Target, a CheW-like domain-containing protein from Pleurocapsales: MQSTEEKFLQFQLEGEELALLPAAIAPEIRLVAAEEILPVPHLPDWVLGIYQWRDEMLWLIDLSYLLGYAPLSWEGKHYAIVVEIEARSLGLVVPKVHGIEEYDWQQLHDPSDELFSPELMPFLQGFFLKNDQEILKLLMAKKIFLACSQKLIE

Starting design, a 68-residue minibinder: RKFLEDAGLSKEKAVRLAMRLGREFRFKPRFSSLGDDLSITAETFLDELYENHGNSPAFREALEEAAQ

Predicted structure:
Amino acid sequence: MQSTEEKFLQFQLEGEELALLPAAIAPEIRLVAAEEILPVPHLPDWVLGIYQWRDEMLWLIDLSYLLGYAPLSWEGKHYAIVVEIEARSLGLVVPKVHGIEEYDWQQLHDPSDELFSPELMPFLQGFFLKNDQEILKLLMAKKIFLACSQKLIE
Amino acid sequence: RKFLEDAGLSKEKAVRLAMRLGREFRFKPRFSSLGDDLSITAETFLDELYENHGNSPAFREALEEAAQ
């Protein structure tokens, strides 16, 4: 089998770090201003708050901060990646979204604590190498949902 | 809750009202440990607001304005 390629959404975390999520679970991207977010007190700082998404309420998460990078530096509006798993939705706010790229699952490298921080490791499925130089971190959306669930529920 | 039914709000208006009142009262919604609490609805949010702030003039005024 020569093609085990899949489409991934490529985006940027703080610090110009590159990351991926499977495109199939990220059907929508919204442009969000800070004033559109309802902050909720007494939650971790990476919980940005609640956003009106059509006729629904959606939690927005500072994804970089959750993963152990610097908090999002708001400069106008930023993209929220709407991620859906098993009829649950979450908005992951990131500095920039680059677009859809294809990568081969057979080229996915296992993550290593020699390469990645302890804060990031629980969320990594692995990484791809673009042009043998750039690391593209493949995130596990289920782990992101779990971390958010545990902190929002307590 | 009956107050939401009596007001006749669309789902979109209910979300908008919940967002407005959440800001007004700096409200943190409670969620059951038995369910998937990433799923939040305007109905649940407004029920909790009503339990805590339903007698507030600000709550009643916002609800009346949303129902117009």
């Amino acid at each position: 089998m020569q093609s085990t390629e899949e489409k991934f959404l490529q985006f940027q975390l703080e610090g110009e770090e590159l990351a991926l999520l499977p495109a199939a679970i990220a059907p929508e991207i919204r442009l969000v201003a800070a004033e559109e977010i309802l902050p909720v007190p007494h939650l971790p700082d990476w919980v940005l708050g609640i956003y009106q998404w059509r006729d629904e309420m959606l939690w927005l998460i500072d994804l970089s901060y959750l993963l152990g990078y610097a908090p999002l530096s708001w400069e106008g509006k930023h993209y929220a990646i709407v991620v859906e798993i098993e009829a649950r939705s979450l908005g992951l706010v990131v500095p920039k979204v680059h677009g859809i790229e294809e990568y081969d699952w057979q080229q996915l490298h296992d993550p290593s604590d020699e390469l990645f921080s302890p804060e990031l490791m629980p969320f990594l499925q692995g990484f791809f190498l673009k042009n043998d130089q750039e690391i593209l971190k493949l995130l596990m959306a289920k782990k992101i949902f779990l971390a958010c669930s545990q902190k929002l529920i307590e | 809750r009956k107050f939401l039914e009596d007001a006749g709000l669309s789902k979109e208006k209910a979300v908008r009202l919940a967002m407005r009142l959440g800001r007004e009262f700096r409200f943190k919604p409670r969620f059951s440990s038995l369910g998937d609490d990433l799923s939040i609805t305007a109905e649940t949010f407004l029920d909790e607001l009503y339990e805590n702030h339903g007698n507030s003039p600000a709550f009643r005024e916002a609800l009346e304005e949303a129902a117009q």

The site centres on the target's strand residues Ile50, Tyr51, Gln52, Met57 and Trp59. Around them lie the stretch from Glu35 to Leu43, a turn carrying Asp55, and a patch formed by Leu90, Phe145 and Cys148. The binder meets this surface with its second helix, the long loop that follows, and its third helix. All structures and binding effects described here are computed, not measured.

## Mutant 1: Lys11Arg + Arg23Lys

This pair of swaps in the second helix is predicted to weaken binding. Arg11 keeps lysine's contact with the target's Asp55 and adds a salt bridge. Lys23 still lies against the target's Leu38, but its hydrogen bond goes to the backbone of Glu35, where arginine's went to Ile37. Neither swap can be blamed separately, and the starting design remains the baseline.

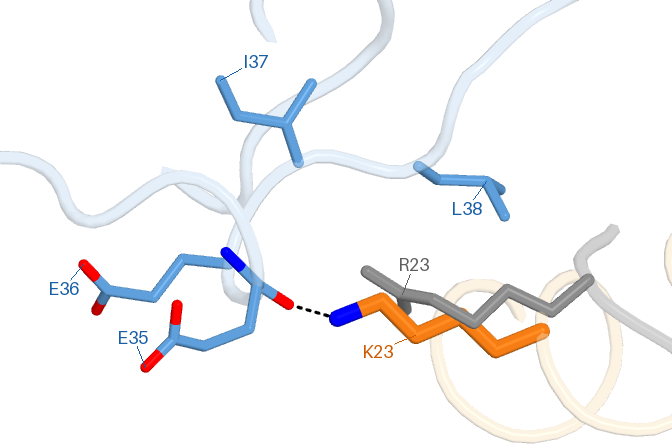
Arg23Lys near the target's Glu35, Glu36, Ile37 and Leu38, with the old side chain gray, the new one orange and target residues blue. Only one of the repeated predictions is pictured each time, with dashes for its possible hydrogen bonds; a bond that most other predictions lack is treated as absent in the text.

## Mutant 2: Arg23Thr + Lys28Ile

The mutant is expected to be a much weaker binder, and it has no reliable modelled pose. In the baseline, Arg23 reaches the backbone of the target's Ile37, while Lys28 rests on the target's Val40 and Pro41. Short, branched replacements may lack the necessary reach, though either could be responsible.

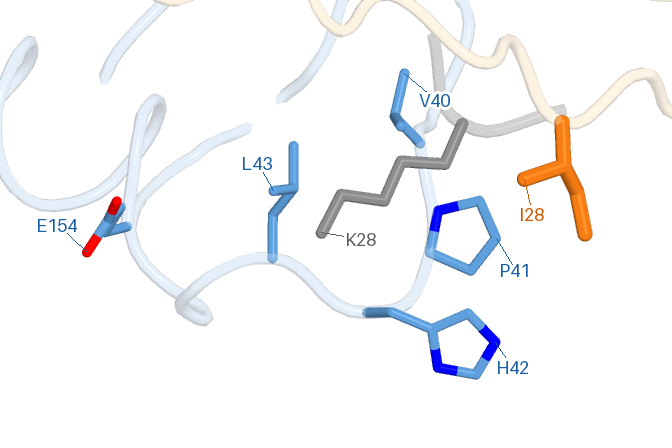
Lys28Ile beside the target's Val40, Pro41, His42 and Leu43.

## Mutant 3: Asp37Ser + Ala42Leu

Together these swaps are predicted to impair binding severely, leaving the binder's placement uncertain. The binder's Asp37 has no consistent target contact, and Ala42 only grazes the target's Met57, so the old contacts do not explain the loss.

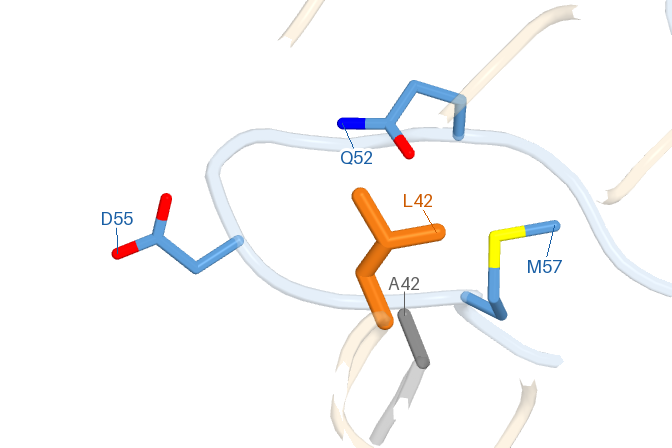
Ala42Leu with the target's Gln52, Asp55 and Met57.

## Mutant 4: Met19Tyr

Tyrosine here is predicted to weaken binding sharply, again without a dependable pose. Met19 extends from the second helix onto the target's Leu38, Ile50 and Tyr51. A flexible methionine can adapt to such a hydrophobic surface, where a rigid ring with a polar tip probably fits poorly.

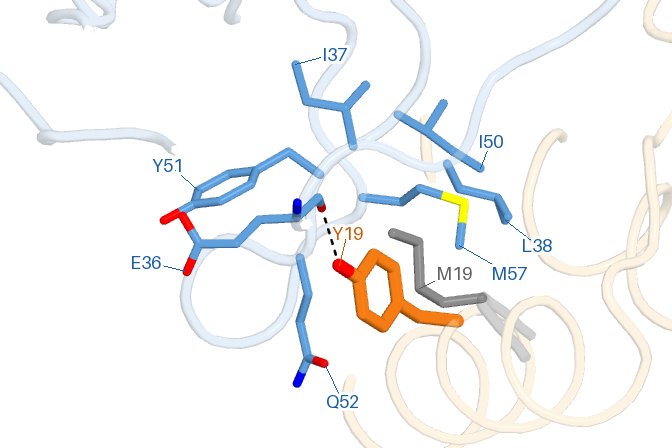
Met19Tyr among the target's Leu38, Ile50, Tyr51 and Met57.

## Mutant 5: Glu12Asp

Shortening this acidic residue is predicted to strengthen binding. Glu12 hydrogen bonds to the target's Gln52 through its own backbone, whereas Asp12 does so with its side chain. The shorter carboxylate may be better placed to meet the glutamine's amide. Asp12 joins the baseline.

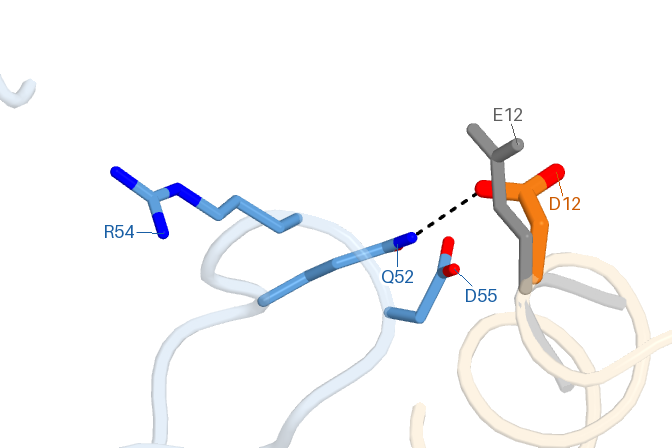
Glu12Asp near the target's Gln52, Arg54 and Asp55.

## Mutant 6: Arg23Lys

On its own, this swap is predicted to impair binding. Lysine retains the contact with the target's Leu38 but loses the hydrogen bond to the Ile37 backbone. The charge is unchanged, so arginine's longer reach and broad guanidinium group probably matter, which also fits the earlier mutants at this position.

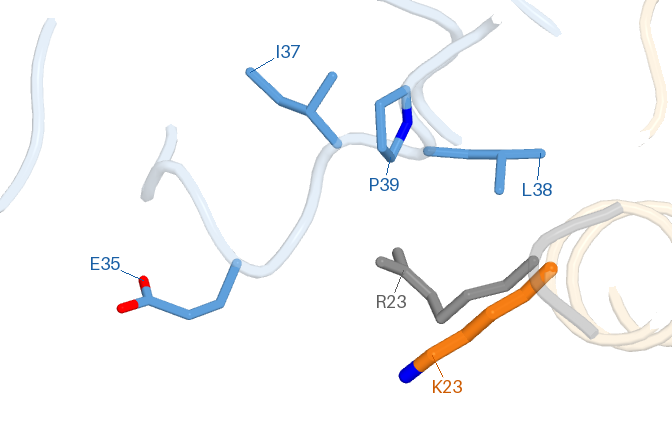
Arg23Lys alongside the target's Glu35, Ile37, Leu38 and Pro39.

## Mutant 7: Ser32Thr + Phe45Val

The combination is expected to give a stronger binder. In the loop, Thr32 brushes the target's His42, Leu43 and Leu152, where serine had no lasting contact. In the third helix, Val45 keeps phenylalanine's contact with Met57 but gives up Ile50.

Elsewhere, the binder's Arg23 gains a hydrogen bond to the Glu36 backbone, and Phe27 settles onto the target's Leu38 and Val40. The binder's Asp12 loses its bond to Gln52, Ala18 leaves Met57, and Lys28 leaves Val40. This suggests that the binder reseats itself, though neither swap can take the credit alone. Both enter the baseline.

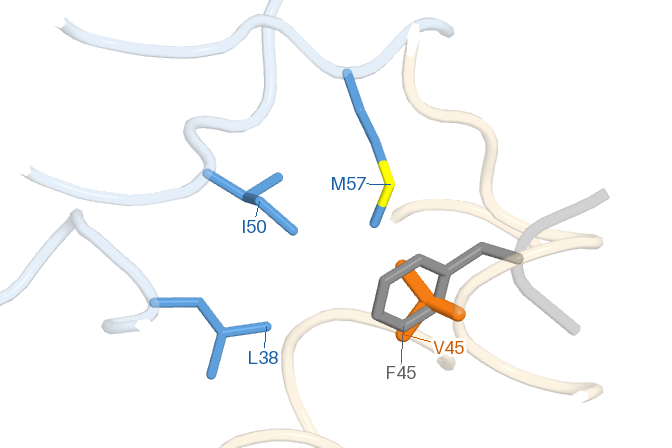
Phe45Val next to the target's Leu38, Ile50 and Met57.

## Mutant 8: Ala42Pro

Predicted binding is essentially unchanged. Proline sits more fully against the target's Met57 than alanine does, and its ring seems to be tolerated in this part of the third helix. The extra contact brings no evident benefit, so Ala42 stays.

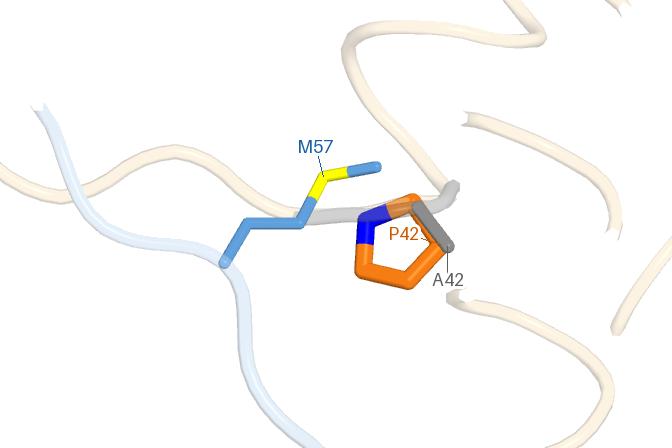
Ala42Pro beside the target's Met57.

## Mutant 9: Leu34Trp

Enlarging this loop residue is predicted to weaken binding. Like leucine, tryptophan contacts the target's Val47, Trp59 and Cys148, and it adds a hydrogen bond to the Cys148 backbone. The binder's Ala18 also regains Met57. However, Phe31 comes off Trp59, Phe27 leaves the target's Leu38, and Arg23 loses its bond to Glu36. The bulky indole appears to fit at its neighbours' expense.

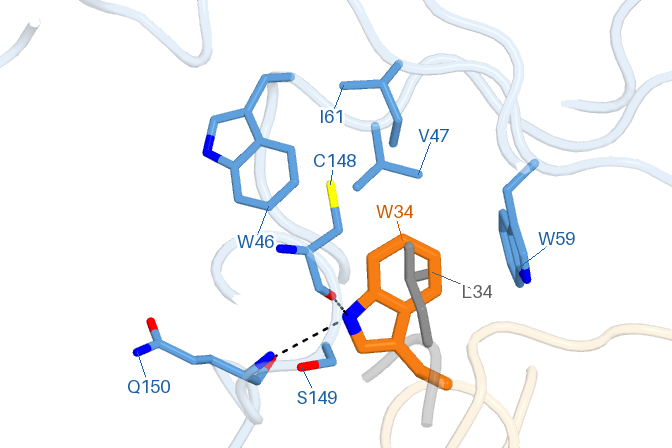
Leu34Trp among the target's Val47, Trp59, Ile61 and Cys148.

## Mutant 10: Lys28Ala

Trimming the lysine makes little difference to predicted binding. Its contacts with the target's Pro41 and His42 shrink to a light touch on Pro41, while the binder's Thr32 gains a backbone-to-backbone hydrogen bond with Leu152. Either the long side chain contributes little or the new bond compensates. The baseline keeps Lys28.

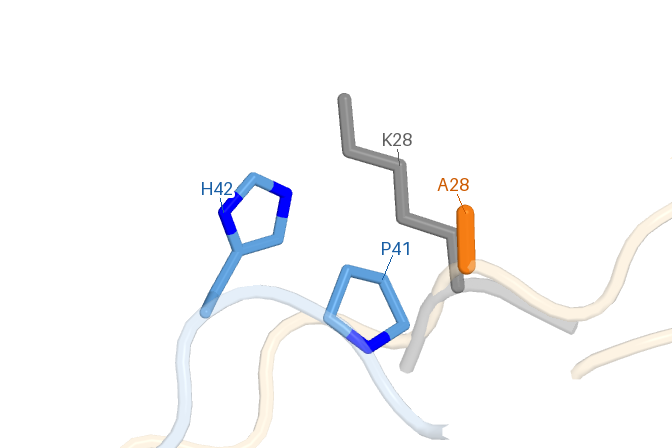
Lys28Ala near the target's Pro41 and His42.

## Mutant 11: Phe27Tyr

Adding a hydroxyl to this loop residue is predicted to improve binding. Phenylalanine lies against the target's Leu38, Val40 and Ile50, but tyrosine keeps only Ile50, and the binder's Leu34 loses Cys148. These contacts do not account for the gain. Tyr27 is carried into the baseline.

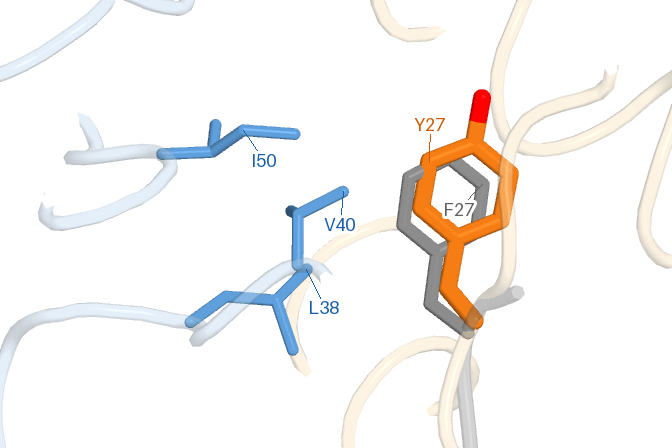
Phe27Tyr with the target's Leu38, Val40 and Ile50.

## Mutant 12: Phe31Tyr + Asp37Arg

This mutant is expected to be a far weaker binder. Phe31 rests on the target's Leu43 and Trp59, and Asp37 grazes Arg88, but neither replacement holds a stable target contact. The binder's Arg23 also loses its bond to Glu36, and Ile40 leaves Ile50. A hydroxyl may be unwelcome on the hydrophobic patch, or Arg37 may be repelled by Arg88; the pair cannot separate these explanations.

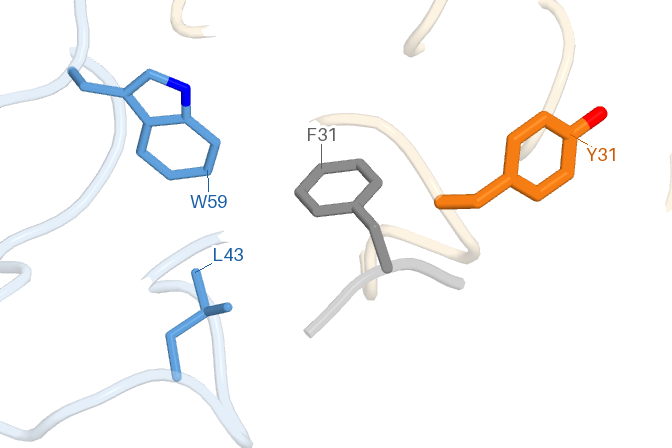
Phe31Tyr facing the target's Leu43 and Trp59.

## Mutant 13: Leu34Met

Methionine is predicted to impair binding. It keeps the target's Val47 and Trp59 and reaches Cys148, and the binder's Asp12 recovers its bond to Gln52. Yet Phe31 loses Leu43 and Trp59, and Ser33 leaves Lys151. Both tryptophan and methionine at position 34 dislodge Phe31, which suggests that leucine's compact shape lets these loop residues share the surface.

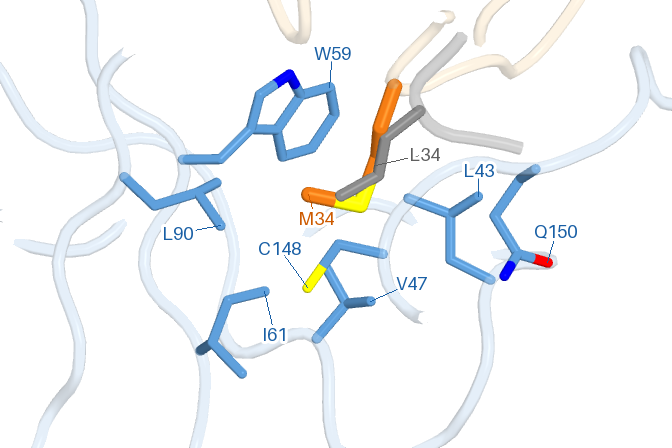
Leu34Met amid the target's Leu43, Val47, Trp59 and Cys148.

## Mutant 14: Ile40Leu

Moving the branch point of this loop side chain is predicted to weaken binding. Isoleucine spans the target's Ile50, Met57, Leu58 and Trp59, while leucine holds only Ile50 and Trp59. The binder's Asp12 regains its bond to Gln52, but Arg23 loses Glu36 and Tyr27 loses Ile50. Since the two residues are equally large, shape is the likely cause.

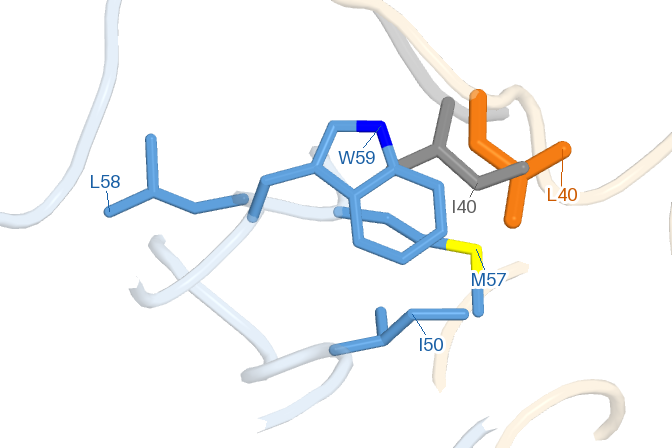
Ile40Leu against the target's Ile50, Met57, Leu58 and Trp59.

## Mutant 15: Gly22Tyr

A much weaker binder is expected from this swap in the second helix. Glycine scarcely meets the target's Leu38, whereas tyrosine lies against it and hydrogen bonds to the Pro39 backbone. The binder's Leu34 also regains Cys148. Against that, Arg23 loses Glu36, Tyr27 loses Ile50 and Phe31 loses Leu43. The ring probably acts as a wedge where the helix needs to approach closely.

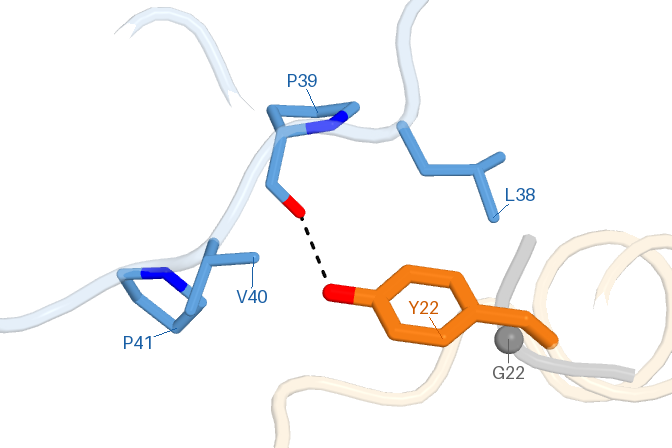
Gly22Tyr near the target's Leu38, Pro39, Val40 and Pro41.

## Mutant 16: Asp12Arg

Reversing the charge leaves predicted binding about level. By now Asp12 only skims the target's Gln52, Arg54 and Asp55. Arginine forms a salt bridge with Asp55, but the binder's Lys11 and Val15 both lose contact with that residue, so the changes may cancel. Asp12 is retained.

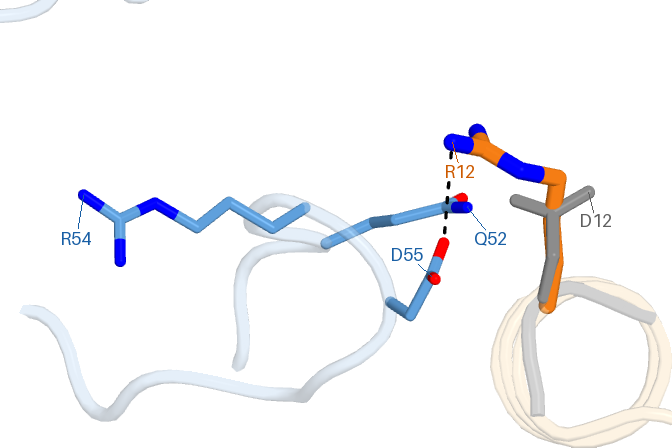
Asp12Arg beside the target's Gln52, Arg54 and Asp55.

## The resulting design

The best design is mutant 11, which carries Glu12Asp + Phe27Tyr + Ser32Thr + Phe45Val. It is expected to be a much stronger binder than the starting design, and its interface is modelled with confidence.

Final sequence: RKFLEDAGLSKDKAVRLAMRLGREFRYKPRFTSLGDDLSITAETVLDELYENHGNSPAFREALEEAAQ

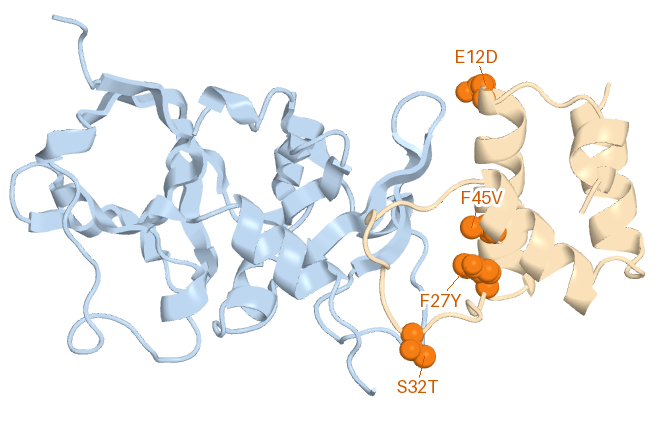
The whole final complex, with the target pale blue, the binder pale orange and side chains that differ from the start as orange spheres.

## What the target wants

The predictions favor closely fitted hydrophobic side chains over the target's Ile50, Met57 and Trp59. On the binder, that means flexible Met19, branched Ile40, and compact Leu34 beside Phe31. Val15 and Ala18 also cover Met57, and the binder's Leu38 occupies the patch around Leu90 and Phe145, though none of these three is varied here. Tyrosine is preferred to phenylalanine at position 27, and Thr32 and Val45 are supported as a pair.

The clearest polar preference is Arg23, which hydrogen bonds to the target's backbone from Glu35 to Ile37. Position 12 prefers aspartate to glutamate and also accepts arginine, while position 28 tolerates alanine and position 42 proline.

The predictions argue against tyrosine at position 19 or 22, lysine at 23, and reshaping Leu34 or Ile40. Swaps of Asp37 deserve caution, since both fare badly, although neither is tested alone. Above all, a new hydrogen bond or salt bridge does not improve predicted binding in the mutants where it displaces neighbouring contacts.